Redesigning an antibody Fv against an anti-sigma factor antagonist

The target, an anti-sigma factor antagonist from unclassified Acidobacteriota, had this sequence: MAQPRLELEKLAGSDGDRLILGLKGPLSVETVPNFIQTVRPERAAHLILEMSGVSFLDSAGVGALVQLFVHRRNKGQTFALAGLTHQGSAIIQVAGLRKLFPTYASSEEALASGNH

The starting antibody Fv had these variable domains: VH: QVQLVQSGAEVKKPGSSVKVSCKASGGSFRKSVFGWVRQAPGQGLEWVGSVLPVVDLANYARKFQGRVTITADKSSNIAYMELTSLRFEDTAVYYCARDSRDDDDDIFYLQDLRFDVWGQGTTVTVSS VL: QSALTQPPSASGSPGQSVTISCTGTYNDVRYMDFVSWYQQHAGKVPKLMIFEASKRPSGVPDRFSGSKSGNTASLTVSGLQAEDEADYYCSSSGNGFLTLVFGGGTKLTVL

Predicted complex (target, then binder):
């Protein structure tokens, strides 16, 4: 992974106060600063990160997710993950992040749950 | 100005439990990371576990998992470490330590821990 | 479980420089950019001397310096003084969240 990149893409299918961002690439020590700079300013009331393209997640990536959760919680905004890979799901479980914010099998499931 | 004051020495029997407290003053308690580090007589430093109070997340060294619980009480600014099923080899000085970086606008990065403030240590002796 | 290896001892004479190594086994050597160093005098609590491989907290003299190359971090103490005699520990979180590993420690003797 000589020059890892993390790409972010706004995905279609949410209403005006919801945002789904698709991530592609590693979420790790090298990519976290750009990830934070891109995502932290988002003002949508409900943010879902679609993570199926994130095949590698390390401690820096976990820390970034915690930081974003705290930042959004302080602003009354929600935060959720969807489509975690096996590696991502294991790391999220070990770190205890499931108690902080929801993790869904897919973005479709996340949208359905948030409509309640 | 930032200080950590720990509870006093404990003498315990094998198989029992100990709970050590760490009262923090100064800085932001909720956004700091609090760690517990032990040192057996004549031995090096050994990380036991850490807690991030703002989200009540903790993690532990593998050798202590199942026997240790690290918590933080945000209302009193006290961090705790409880170690159960004590063994003779748990005899050590137990330090609490704090990663008290300047937090600005809730921005903090957790890719590393650096303990810049240390408590005075609590001696735990396990003997029959 | 220690991922960090230090020599058990090091020595130097007053005024000289000594370097203490800390070698990790990380697949991504950039985790060594976040190594910290602690000084512990006998009977005292540890003190943070270096963080992020090379940065000094306020109040730490600049004769303490840190560097890294690949999976090896180094602490260099220049202009050795008698009070530098202590145990020195490196630490790293590696790829773990809210985790830390210490090296085994190096006893620095000032001759």
């Amino acid at each position: 992974m000589a020059q890892p990149r993390l790409e972010l893409e706004k995905l279609a299918g949410s209403d005006g106060d919801r945002l789904i961002l698709g991530l592609k690439g590693p979420l790790s020590v090298e990519t976290v600063p750009n990830f934070i700079q891109t995502v932290r300013p988002e003002r949508a009331a409900h943010l879902i990160l679609e993570m199926s393209g994130v095949s590698f997640l390390d401690s820096a990536g976990v820390g970034a997710l915690v930081q974003l959760f705290v930042h959004r919680r302080n602003k009354g905004q929600t935060f959720a993950l969807a489509g975690l890979t096996h590696q991502g799901s294991a790391i999220i479980q070990v770190a205890g992040l499931r108690k902080l914010f929801p993790t869904y099998a897919s973005s479709e499931e996340a949208l359905a749950s948030g409509n309640h | 100005q930032v200080q950590l004051v720990q509870s006093g020495a404990e003498v315990k029997k094998p198989g029992s439990s100990v709970k050590v407290s760490c009262k923090a003053s100064g800085g932001s308690f909720r956004k700091s990371v609090f760690g517990w580090v032990r040192q057996a007589p004549g031995q090096g430093l050994e990380w036991v576990g850490s807690v991030l109070p703002v989200v009540d997340l903790a993690n532990y060294a593998r050798k202590f998992q199942g026997r240790v619980t690290i918590t933080a009480d945000k209302s009193s600014n006290i961090a705790y470490m409880e170690l159960t099923s004590l063994r003779f080899e748990d005899t050590a000085v137990y330090y609490c330590a704090r990663d008290s970086r300047d937090d600005d606008d809730d921005i903090f990065y957790l890719q590393d821990l650096r303990f810049d403030v240390w408590g005075q240590g609590t001696t735990v002796t396990v003997s029959s | 479980q220690s991922a960090l290896t230090q020599p058990p001892s090091a020595s130097g004479s007053p005024g000289q420089s000594v370097t203490i190594s800390c070698t990790g086994t990380y697949n991504d050597v950039r985790y060594m950019d976040f190594v910290s160093w602690y000084q512990q005098h006998a009977g005292k609590v540890p003190k943070l001397m270096i963080f992020e491989a090379s940065k000094r907290p306020s109040g730490v003299p600049d004769r303490f310096s840190g560097s890294k190359s690949g999976n090896t971090a180094s602490l260099t103490v220049s202009g050795l003084q008698a009070e530098d005699e202590a145990d020195y520990y490196c630490s790293s979180s590696g790829n773990g969240f809210l985790t830390l590993v210490f090296g085994g420690g190096t006893k620095l003797t000032v001759l």

The site was a largely helical face of the target, with a hydrophobic patch around V62, V66, F69, V70 and L100. Around it lay basic R40, R73 and K99, acidic E30 and D58, and small S59 and A60. Residues are numbered sequentially along each chain, not by an antibody scheme. All structures and changes in binding described here were predicted, not measured. Each round altered the template, meaning the best design so far.

Round 1, heavy-chain R30E/D104E with light-chain G96L, likely made the Fv a tighter binder. Heavy-chain R30 had sat near target R73, so replacing it presumably relieved repulsion, although neither new glutamate made a steady contact. Light-chain L96 packed against target V94, a natural hydrophobic partner, while light-chain positions 95 and 96 lost their hydrogen bonds to target S59. No substitution could be credited alone, and all three entered the template.

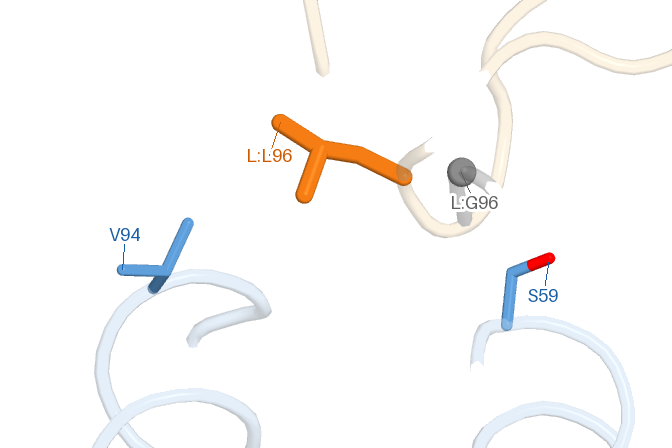
Light-chain G96L beside target S59 and V94, with the old residue gray, the new one orange and target residues blue. In every panel, a dashed line is a polar contact in that particular model; a bond that most other predictions lack is treated as absent in the text.

With round 2, heavy-chain V55R/I107Q and light-chain D28M/N95S, binding would probably have been severely compromised. The variant could not be placed reliably on the target. Heavy-chain V55 had nestled against target V66, F69 and L100, and I107 against target Q67. Forcing arginine's charge into the hydrophobic patch was a plausible cause, since the two light-chain residues had only grazed the target.

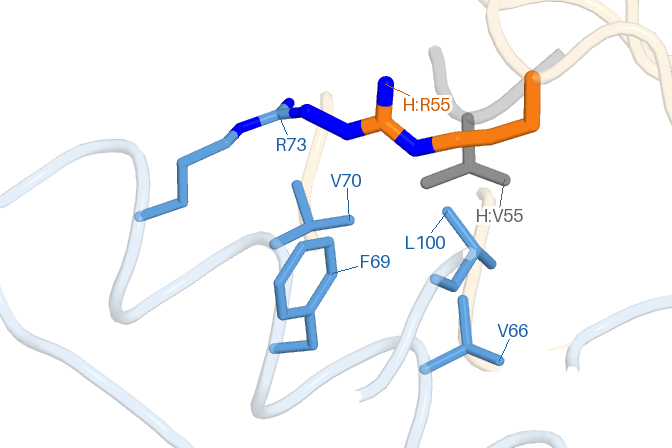
Heavy-chain V55R with target V66, F69, V70, R73 and L100.

In round 3, where heavy-chain L52Y/L110P and light-chain R30D were made, predicted affinity fell steeply. Heavy-chain Y52 gained packing on target V66, but P110 lost it, and proline may also have distorted CDR-H3. Light-chain R30 had lain against target V29 and formed a salt bridge with target E30. Aspartate kept neither contact and may have been repelled by that glutamate.

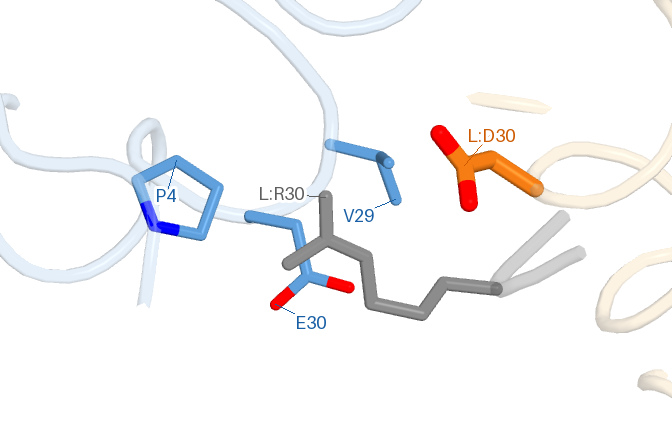
Light-chain R30D with target P4, V29 and E30.

Round 4, heavy-chain V54W/D56E/Y109F, brought no real change from the template in predicted binding. W54 kept the contacts with target V70 and R73 and added a hydrogen bond to target N74, while F109 settled against target Q67. However, E56 lost the backbone hydrogen bond to target K99, and heavy-chain V55 and L57 shed some packing. Gains and losses may have cancelled, and the template was kept.

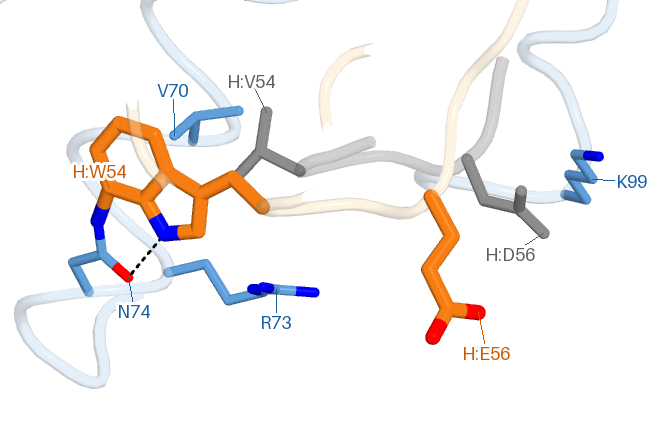
Heavy-chain V54W/D56E with target V70, R73, N74 and K99.

With heavy-chain D56E/L57D/D106H/Q111W in round 5, modelled binding suffered badly. No dependable arrangement of the complex emerged. L57 had covered target G96, K99 and L100, a surface that probably suited leucine better than a short acid. Q111 had hydrogen-bonded to target S59 and A60, where tryptophan may have fitted poorly. D56E, already tolerated in other company, was a weaker suspect.

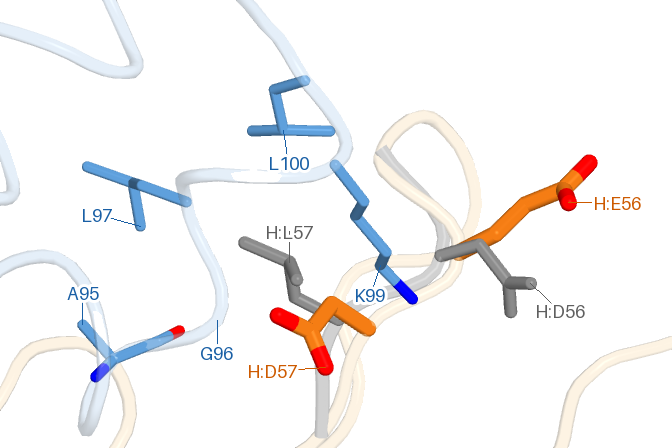
Heavy-chain D56E/L57D, laid onto the template's pose, with target A95, G96, L97, K99 and L100.

I'd call round 6, heavy-chain D56T/Y109H with light-chain N95I/F97L, a heavy loser for predicted binding. Light-chain F97 had spanned target V62, G63 and V66, and the smaller leucine no longer reached V62. Heavy-chain T56 lost the bond to target K99, while heavy-chain H109 and light-chain I95 made only glancing contacts. The Fv also shifted, loosening the packing of heavy-chain V55 and L57.

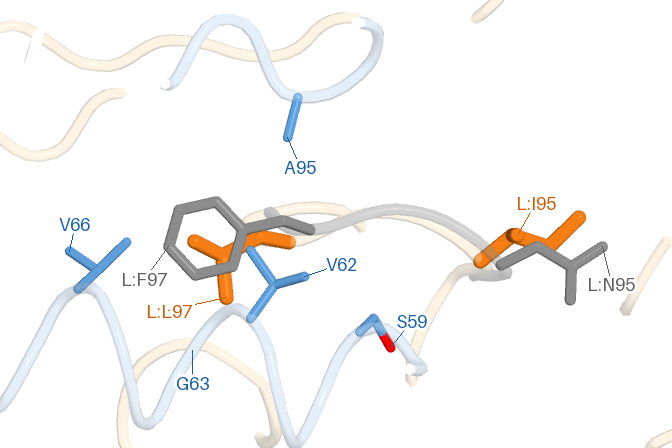
Light-chain N95I/F97L with target S59, V62, G63, V66 and A95.

Round 7, heavy-chain D106N/Q111M with light-chain F97M, likely made a much looser binder. Heavy-chain N106 gained a backbone hydrogen bond to target Q67, but M111 kept only packing on target S59, losing the glutamine's hydrogen bonds and its contact with target A60. Light-chain M97 held only target V62. Together with round 6, this suggested that a broad ring covered the helix around target G63 better than an aliphatic side chain.

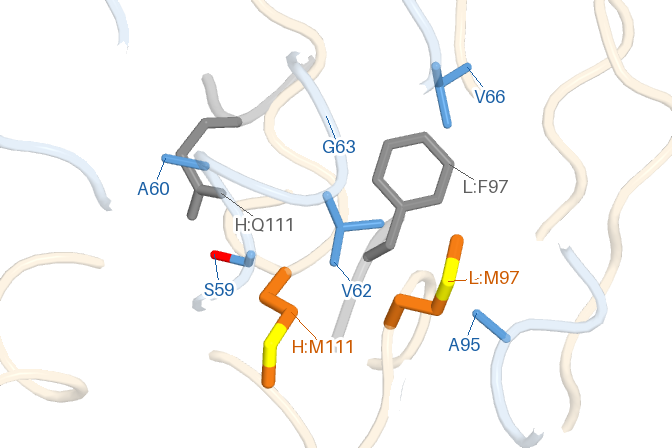
Light-chain F97M and heavy-chain Q111M with target S59, A60, V62, G63, V66 and A95.

Had the round 8 substitutions, heavy-chain D56F/L57A and light-chain D28T/G94Y, been adopted, binding would probably have been greatly weakened. Heavy-chain A57 merely brushed target A95 and L97, apparently too short to replace leucine's packing. None of the other three new residues engaged the target steadily, and light-chain Y31 lost its hydrogen bond to target D58.

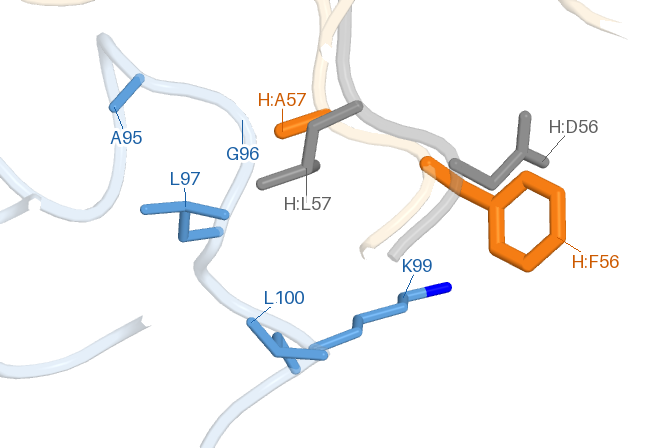
Heavy-chain D56F/L57A with target A95, G96, L97, K99 and L100.

In round 9, with heavy-chain V54P/D106P and light-chain Y31D, computed affinity dropped sharply. The complex could not be modelled with confidence. Light-chain Y31 had packed on target V29 and D58, so aspartate removed a ring and probably set one acid against another. Heavy-chain V54 had met target V70 and R73. Proline, which restricts the backbone and lacks an amide hydrogen, could have disturbed either heavy-chain loop.

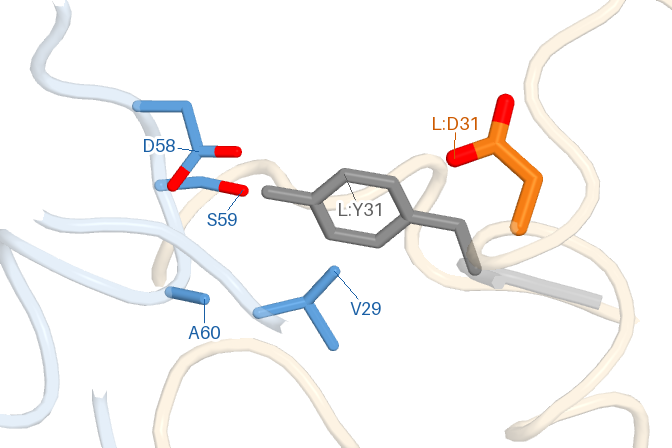
Light-chain Y31D, laid onto the template's pose, with target V29, D58, S59 and A60.

Round 10, heavy-chain I107H with light-chain D28W, came out about level with the template in predicted binding. Heavy-chain H107 only skimmed target Q67, where isoleucine had packed, but neighbouring D106 gained a backbone hydrogen bond to that residue, perhaps compensating. Light-chain W28 found no steady partner. Neither substitution was kept.

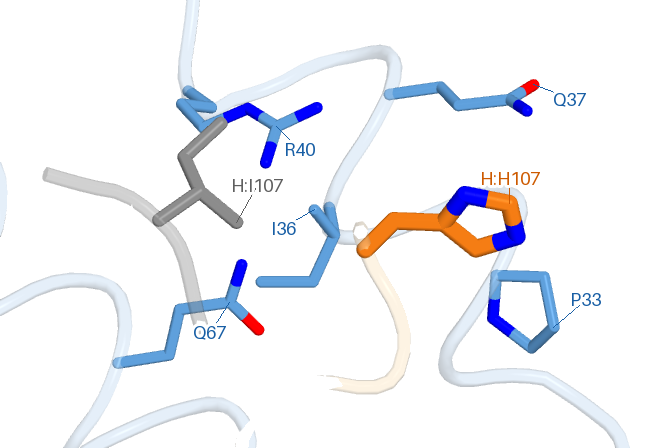
Heavy-chain I107H, with the template laid onto the new pose, near target P33, I36, Q37, R40 and Q67.

With heavy-chain Q111Y/D112E in round 11, modelled binding improved. Y111 gave up the glutamine's hydrogen bonds but still packed on target S59 and A60, perhaps because a flat ring lay well over such small residues. Position 112 made no steady contact before or after, so tyrosine was the likelier contributor, though it was not tested alone. Both substitutions joined the template.

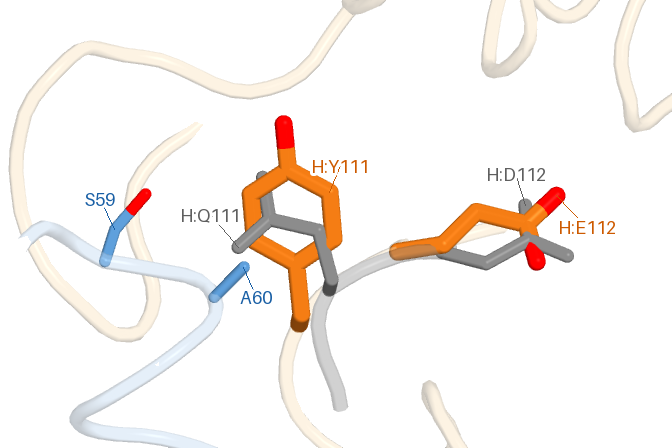
Heavy-chain Q111Y/D112E with target S59 and A60.

I'd call round 12, heavy-chain S28T/E104D/Y111F, a loser for predicted binding. In the current template E104 hydrogen-bonded to target N74, and aspartate, one carbon shorter, apparently could not reach. F111 packed on target V29 and A60 but left S59, so the tyrosine hydroxyl may have helped position the ring. Heavy-chain position 28 stayed out of steady contact.

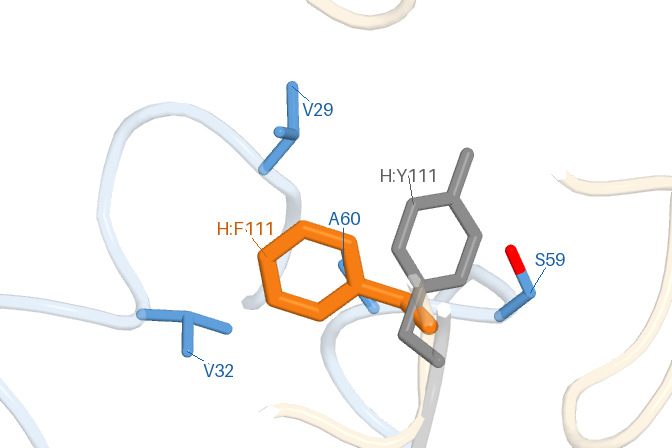
Heavy-chain Y111F with target V29, V32, S59 and A60.

Round 13, heavy-chain F108S with light-chain R30N, likely left the Fv a far looser binder. No trustworthy binding mode was found. Heavy-chain F108 had packed against target V32, and light-chain R30 had paired with target E30. Small polar residues could presumably replace neither the hydrophobic bulk nor the charge, but the two effects could not be separated.

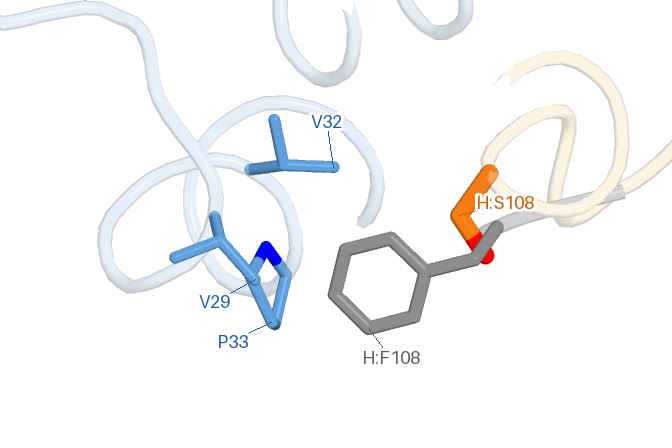
Heavy-chain F108S, laid onto the template's pose, with target V29, V32 and P33.

With round 14, heavy-chain S28N/I107L and light-chain R30Y/N95Q, binding would probably have been improved. Heavy-chain L107 traded contact with target V32 for packing on target Q67 and V70, and F108 gained target I36. Light-chain Y30 surrendered the salt bridge to target E30 and rested on target V29, while light-chain Y31 lost its bond to target D58. Heavy-chain N28 and light-chain Q95 made little or no contact. Hydrophobic packing seemed to outweigh the lost polar bonds, and all four substitutions were kept.

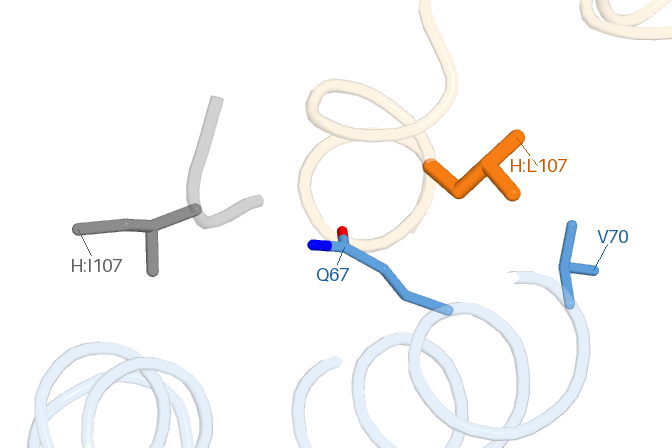
Heavy-chain I107L, with the previous template laid onto the new pose, near target Q67 and V70.

The round 14 design was the best overall, predicted to bind far better than the start. It carried heavy-chain S28N/R30E/D104E/I107L/Q111Y/D112E and light-chain R30Y/N95Q/G96L: VH: QVQLVQSGAEVKKPGSSVKVSCKASGGNFEKSVFGWVRQAPGQGLEWVGSVLPVVDLANYARKFQGRVTITADKSSNIAYMELTSLRFEDTAVYYCARDSRDDEDDLFYLYELRFDVWGQGTTVTVSS VL: QSALTQPPSASGSPGQSVTISCTGTYNDVYYMDFVSWYQQHAGKVPKLMIFEASKRPSGVPDRFSGSKSGNTASLTVSGLQAEDEADYYCSSSGQLFLTLVFGGGTKLTVL

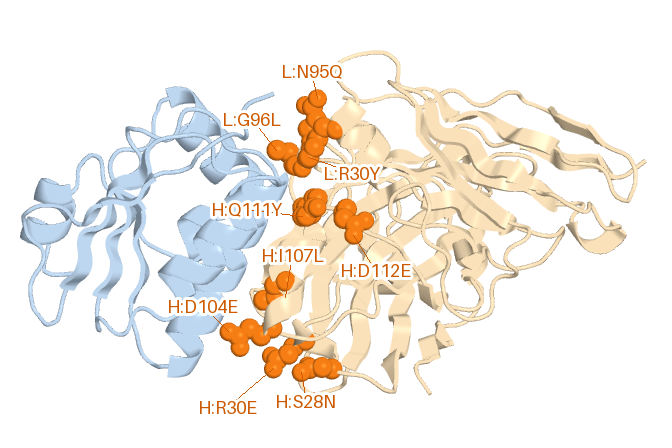
The final complex, target pale blue and binder pale orange, with side chains that differ from the start as orange spheres.

The predictions favored hydrophobic coverage of this target, with polar contacts at the edges, although every substitution was judged in company. On the heavy chain, that meant nonpolar V55 and L57 for the surface from target V66 to L100, L107 against target Q67 and V70, aromatic F108 across target V32, I36 and A60 to A64, and Y111 over target S59 and A60. Heavy-chain E104 supplied the length to hydrogen-bond with target H71 and N74, and D105 paired with target R40. On the light chain, they favored F97 over target V62 and G63, L96 against target V94, and a large residue at position 30 near target V29.

The predictions argued against charges in the hydrophobic patch, like charges facing target R73, E30 or D58, prolines in the contacting loops, and smaller side chains at heavy-chain 57 and 108 or light-chain 97.